# A minibinder against a predicted Hahella hydrolase

## The starting design and its interface

The starting design was a 73-residue minibinder directed at a predicted hydrolase of the alpha/beta superfamily from Hahella, of which the sequence below may be one domain. All structures and effects described here came from computation, and none was measured experimentally.

Target sequence: MWRVIFSHGRDSGPWGGKIQYLSDIAGRLGFSITSVDYRGMPDPDERAEHLLKHLPDDERLILVGSSMGAYVSLKVSKEHPVEGLFLLAPAIGLPGYADPWLEPSAPHTEVVHGWRDHLIEPQNVLKWGSQHRCTLHFVDDNHRLLISLPQIGGWFEDFLTARLRDVENRLQATCYSAAKAYY

Starting design: MTKAEKQKKISRLKRIMAARSATLEIRFDNDKGEIEVRLENSKDSPPFVPQVREILGELFPDFTTKISVSNER

In silico complex, binder last:
Amino acid sequence: MWRVIFSHGRDSGPWGGKIQYLSDIAGRLGFSITSVDYRGMPDPDERAEHLLKHLPDDERLILVGSSMGAYVSLKVSKEHPVEGLFLLAPAIGLPGYADPWLEPSAPHTEVVHGWRDHLIEPQNVLKWGSQHRCTLHFVDDNHRLLISLPQIGGWFEDFLTARLRDVENRLQATCYSAAKAYY
Amino acid sequence: MTKAEKQKKISRLKRIMAARSATLEIRFDNDKGEIEVRLENSKDSPPFVPQVREILGELFPDFTTKISVSNER
Repeated sequence: MWRVIFSHGRDSGPWGGKIQYLSDIAGRLGFSITSVDYRGMPDPDERAEHLLKHLPDDERLILVGSSMGAYVSLKVSKEHPVEGLFLLAPAIGLPGYADPWLEPSAPHTEVVHGWRDHLIEPQNVLKWGSQHRCTLHFVDDNHRLLISLPQIGGWFEDFLTARLRDVENRLQATCYSAAKAYY
Repeated sequence: MTKAEKQKKISRLKRIMAARSATLEIRFDNDKGEIEVRLENSKDSPPFVPQVREILGELFPDFTTKISVSNER
């Protein structure tokens, strides 16, 4: 019913330390897990098309992306409904991307970014976040976010738990509204 | 505020947060024109809260800002 899909960064792979850590959290909460292997696809828009073609049917989706993988997740959210976006050091404001300021399209978007990220300047993420509904977590870390990973895990667990509750509340409200219409 | 002034304030915010290994959580709600800001401090009492409040208020003047401090406990 629920699936978390991980998209790794440009120079990494599907089972790096961050993805392993976060996938263990999602698995313990009962989510099915997919981590896509984009190695050999240097173009971020090609990666996004690849994900779109391989999305599962009839599952509620959470997209988790790191760096270039966050761009992939944002782009896919524009074309396919997702329940949430959890983005790590997202590739925002980079001139080499086709859509460097791509907006999120999900009920909830959370971002974790390091103050010492010199690849993706924190001001890009701050500017982007001020234009969209989202939660930003700025931590004392670099682009890799490895020092902060346990704290990120806590936020990710809370994020997933809240998505489950939001959907449950939405389903209950729909039933209530339908019942009320008969009166 | 000029671009140079914004960058100076962002740089000061980065220095304050990094010096204390502190976390800044910002929740933007553009539909309501609101932001919620939560400061988490891992090392010290948060004596820097007034400074962060001032900087964020100046960076985001069009939003109604709600600031709180979270414990790590």

The binder's first strand paired with a target strand, with backbone hydrogen bonds running from binder L24, I26 and F28 to target F138, L136 and C134, respectively. On one side, the binder's first helix rested against target W115, Q123 and L126. Binder F28 and F60 lay against the target helix bearing S130, while binder D29 and D31 formed salt bridges with target R133. All changes below were made in the binder.

## The paired strand and its flanking contacts

The I26D/D29E/D31L mutant ranked far worse than the starting design and was discarded. I26 had covered target F138, and both aspartates had paired with target R133. The mutant could not be placed reliably on the target, so its contacts were unknown. Putting a charge beside an aromatic ring and removing a salt-bridge partner were both plausible liabilities.

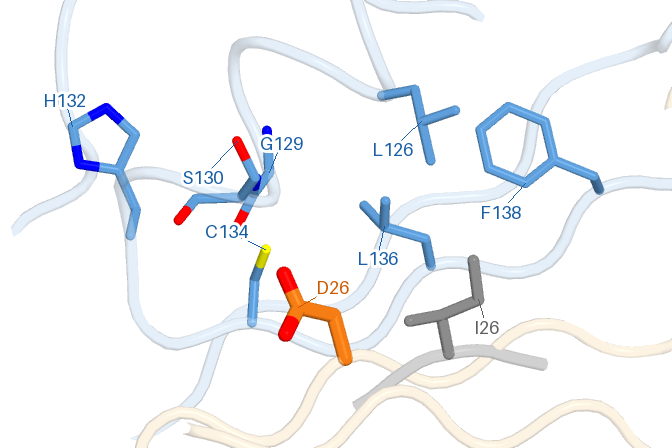
I26D near target L136 and F138, with the mutant laid onto the earlier design's pose; in the close-ups, old side chains are gray, new ones orange and target residues blue. These views use one predicted model apiece and draw its polar contacts as dashes; the text follows the consensus of the predictions, so the two can differ.

I10L/M17G/E25R ranked far better and became the running best. L10 kept the contacts with target Q123 and L126, and R25, like the glutamate, lay across target T135 and H137. Glycine at position 17 gave up most of the contact with target W115. Elsewhere, binder K14 gained a salt bridge to target E121 and contact with P122, and the backbone of binder A18 hydrogen-bonded to target R116. Hydrogen bonds to target Q123 and Q151 were lost, as was binder F28's contact with L136. Removing the methionine may have let the helix settle differently, although no change was tested alone.

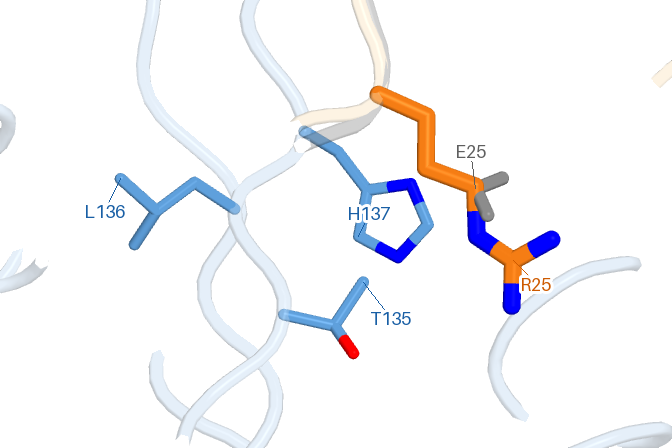
E25R beside target T135, L136 and H137.

K14R/N30Y left the ranking essentially unchanged and was not kept. R14 retained the salt bridge to target E121 and added hydrogen bonds to H118 and the backbone of W115 and D117. Whereas N30 had only grazed target S130, Y30 bonded to the backbone from S130 to H132. The extra bonds brought no net benefit, perhaps because such polar groups are already well satisfied by water.

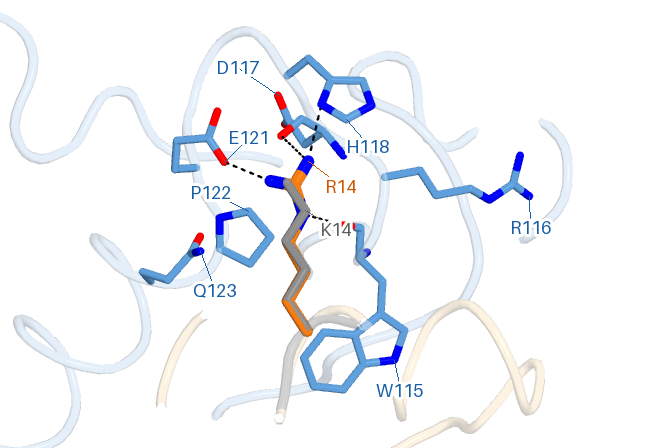
K14R with the target segment W115 to H118 and with E121, P122 and Q123.

For L24G/R25H/F60Q, the predicted effect was strongly negative. L24 had rested on target W115, R25 on T135 and H137, and F60 on L126 and S130, but the mutant yielded no trustworthy binding arrangement. It had lost hydrophobic side chains on both flanks of the paired strand, and glycine also tends to weaken strands; either could have contributed.

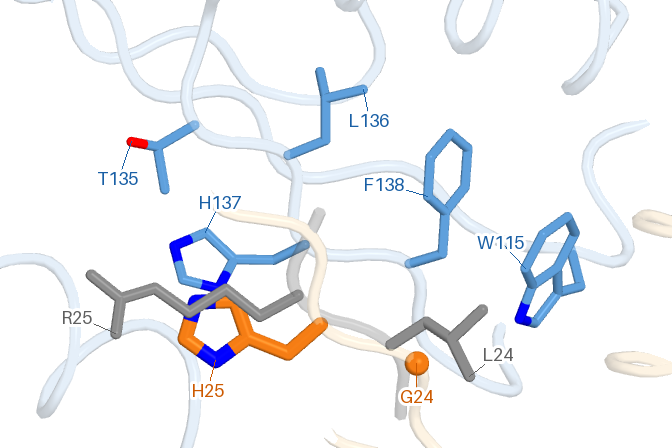
R25H and L24G with target W115 and the strand from T135 to F138.

L24F/I26L/L59R was a poorer predicted binder than the running best. F24 and L26 preserved the backbone pairing and the contacts with target W115 and F138, while position 59 exchanged a marginal contact with target L126 for one with K127. The contacts did not explain the decline, though a poorer steric fit or an arginine near a lysine might have mattered.

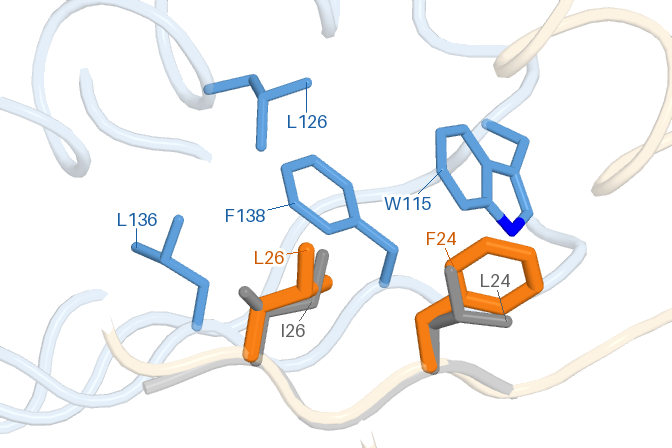
I26L and L24F among target W115, L126, L136 and F138.

## The first helix, the strand and adjoining loops

L10K/K14R/R73Q ranked level with the running best, which was retained. K10 still touched target Q123 but no longer L126. R14 again kept the E121 salt bridge and reached the backbone of target W115 and D117, and position 73 stayed clear of the target. For a second time, the arginine's added bonds came without an overall gain.

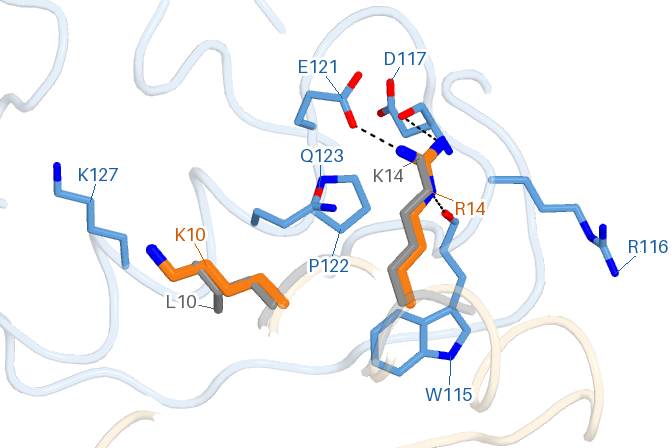
K14R and L10K near target W115, D117, E121 and Q123.

L10I/R25L/R73E ranked much lower. I10 touched target Q123 but not L126, L25 occupied the arginine's place over target T135 and H137, and E73 made no lasting contact. Binder F28 regained target L136, but binder A18 lost its contacts with R116 and binder S21 its hydrogen bond to D140. The loss of L126 had been tolerated in the preceding mutant, so a purely hydrophobic residue over the polar T135 and H137 was a likelier, though unproven, cause.

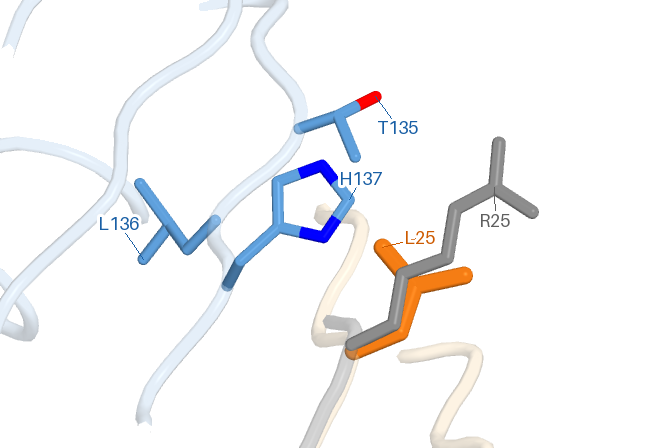
R25L against target T135, L136 and H137.

The predicted effect of S21K/N30H was positive, and this mutant became the running best. K21 stayed against target D140 but lacked the serine's hydrogen bond. H30 replaced a glancing contact with a hydrogen bond to the target S130 backbone and contact with Q131. Binder K14 gained contact with target Q123, while binder A18 lost its hold on R116. A positive charge near D140 and a closer fit at S130 could each have helped, although similar contacts by Y30 had accompanied no gain.

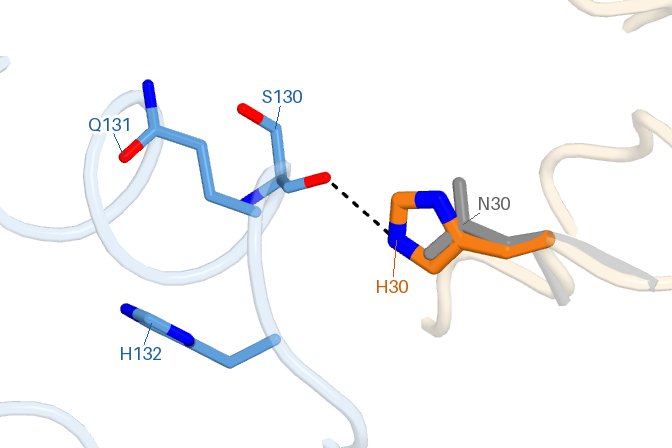
N30H next to target S130, Q131 and H132.

L10H/R25H made little difference to the ranking and was not carried forward. H10 touched target Q123 but not L126, and binder K14 lost Q123. H25 left target T135, but hydrogen-bonded to H137 and reached W155. Histidine therefore seemed acceptable at position 25, which pointed to L24G or F60Q as the main problem in the earlier mutant containing R25H.

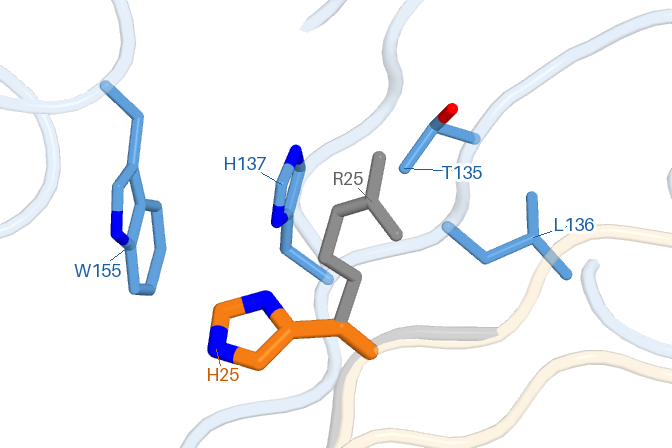
R25H with target T135, L136, H137 and W155.

## The first helix against W115 and Q123

S11L/G17I ranked lower than the running best. Binder S11 had by then been hydrogen-bonded to target Q123, which leucine only brushed, and binder K14 also lost Q123. I17 pressed against target W115, and further nonpolar contacts appeared with W115, L126 and F138. These apparently did not offset the lost polar contact or a possible shift of the helix.

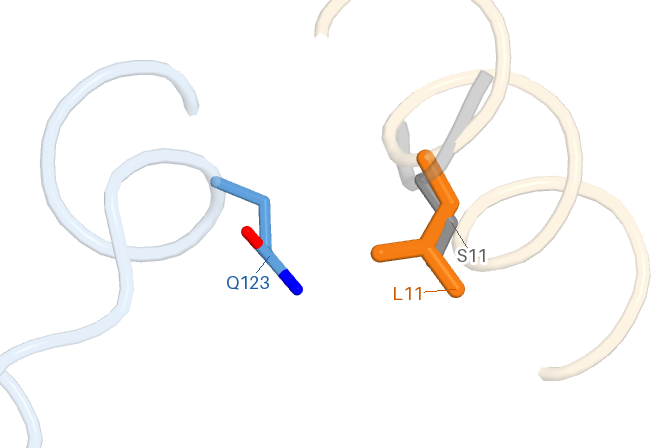
S11L beside target Q123.

G17R/A18V/E40D was a much poorer predicted binder. R17 and V18 made fuller contact with target W115 than their small predecessors, and V18 also met R116. However, the shorter D40 lost the glutamate's hydrogen bond to target Q151, the binder A22 backbone lost its bond to W115, and binder K14 lost Q123. A side chain at position 17 may have disturbed how the following loop met the tryptophan.

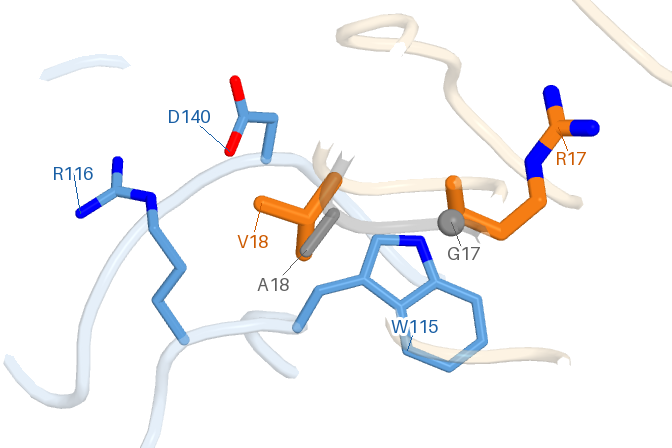
A18V and G17R near target W115, R116 and D140.

L10M/G17P/E40L ranked worse as well. M10 reproduced the leucine's contacts with target Q123 and L126, and P17 lay against W115. L40 could not hydrogen-bond to target Q151 and only skimmed W155, while binder S11 and K14 both lost Q123. Proline, lacking a backbone NH, may also have distorted the helix.

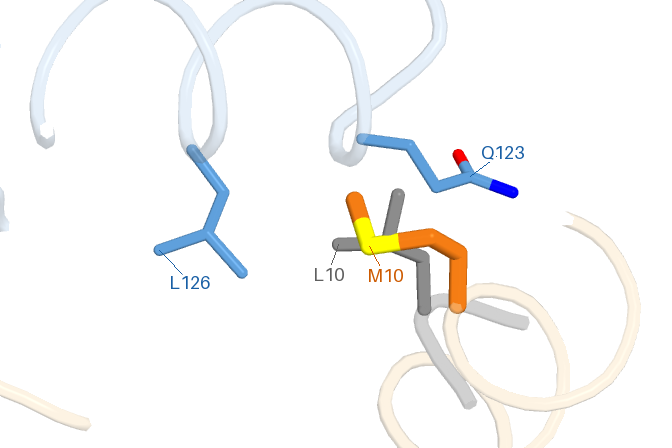
L10M with target Q123 and L126.

R12E/A18I/V49I ranked higher and took over as the running best. I18 rested against target W115 and R116, which the alanine had scarcely reached, whereas positions 12 and 49 remained away from the target. The gain came although binder S11 and K14 lost Q123 and binder R27 approached the similarly charged target R133. Covering the tryptophan from position 18 was the most direct explanation, but indirect effects of the other changes were possible. V18 had touched the same residues in a much poorer mutant, where G17R or E40D may have masked any benefit.

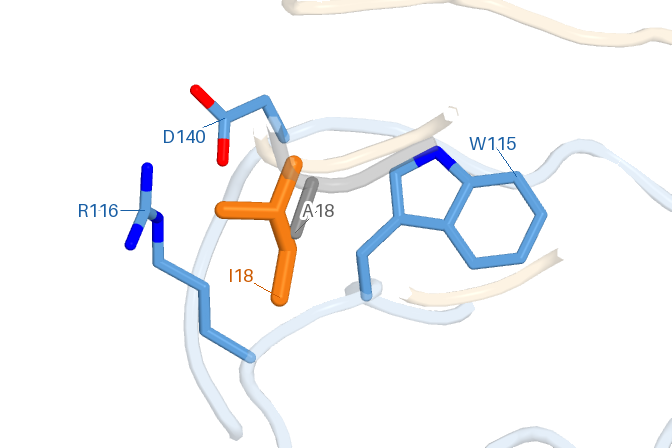
A18I beside target W115, R116 and D140.

## The polar margins of the interface

Q7T/K14N/K21N had a roughly neutral predicted effect, leaving the running best in place. T7 dropped a faint contact with target Q123. N14 traded the E121 salt bridge and P122 contact for contact with target W115 and a hydrogen bond to its backbone. N21 hydrogen-bonded to target D140, and binder R27 no longer sat near R133. The salt bridge thus appeared replaceable, at least in this combination.

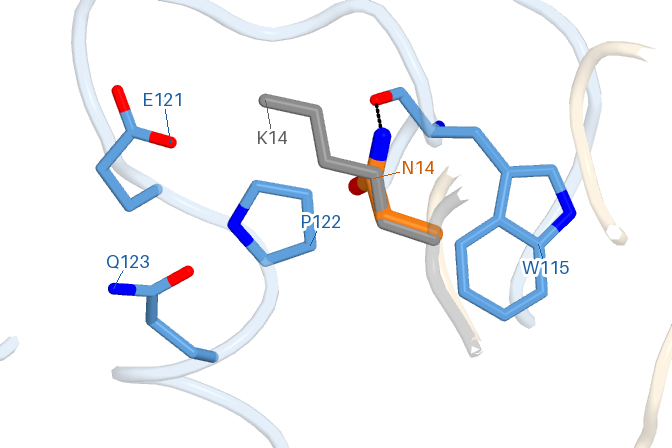
K14N among target W115, E121, P122 and Q123.

G17S/R25A/H30Q ranked far lower and was discarded. S17 hydrogen-bonded to target W115, and Q30 kept the bond to the S130 backbone, adding H132 but losing Q131. A25, however, largely uncovered target T135 and H137. Binder K14 lost E121 and P122, and binder I18 moved from R116 toward D140. Both the truncation at position 25 and a helix displaced by the serine were plausible causes.

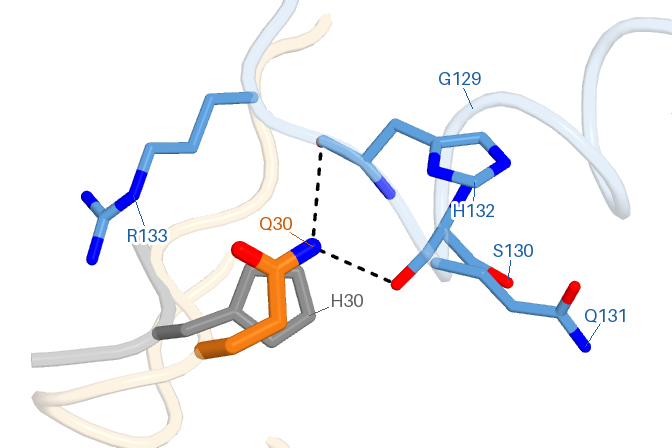
H30Q with the target segment G129 to R133.

## What the predictions favored at this site

The best design overall combined I10L/R12E/M17G/A18I/S21K/E25R/N30H/V49I. It ranked far better than the starting design, and its interface was predicted with confidence.

Final design: MTKAEKQKKLSELKRIGIARKATLRIRFDHDKGEIEVRLENSKDSPPFIPQVREILGELFPDFTTKISVSNER

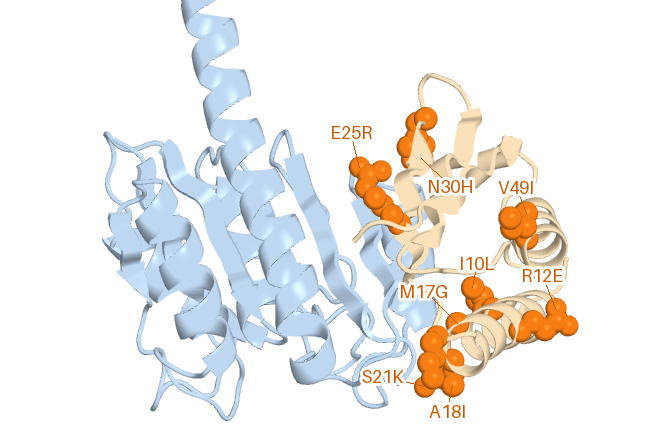
The whole final complex, with the target pale blue, the binder pale orange and side chains that differ from the start as orange spheres.

Because changes were always made together, these preferences are inferences. The predictions favored a binder strand paired with target L136 and F138 and supported by hydrophobic side chains: binder L24 against W115, I26 against F138, and F28 and F60 against L126 and S130. Around target W115, they favored binder L13 and I18, with glycine at position 17. Binder position 25 appeared to need a sizeable polar residue, arginine or histidine, over target H137. At the margins, the best design placed binder K21 by D140, H30 by S130 and Q131, and D31 by R133. Binder positions 10 and 14 tolerated several side chains.

The predictions argued against glycine or polar replacements at binder positions 24, 26 and 60, and against leucine or alanine at 25. Every mutant that replaced G17 in the running best also ranked lower, as did both that replaced E40. Additional hydrogen bonds or contacts were not in themselves a reliable route to stronger predicted binding.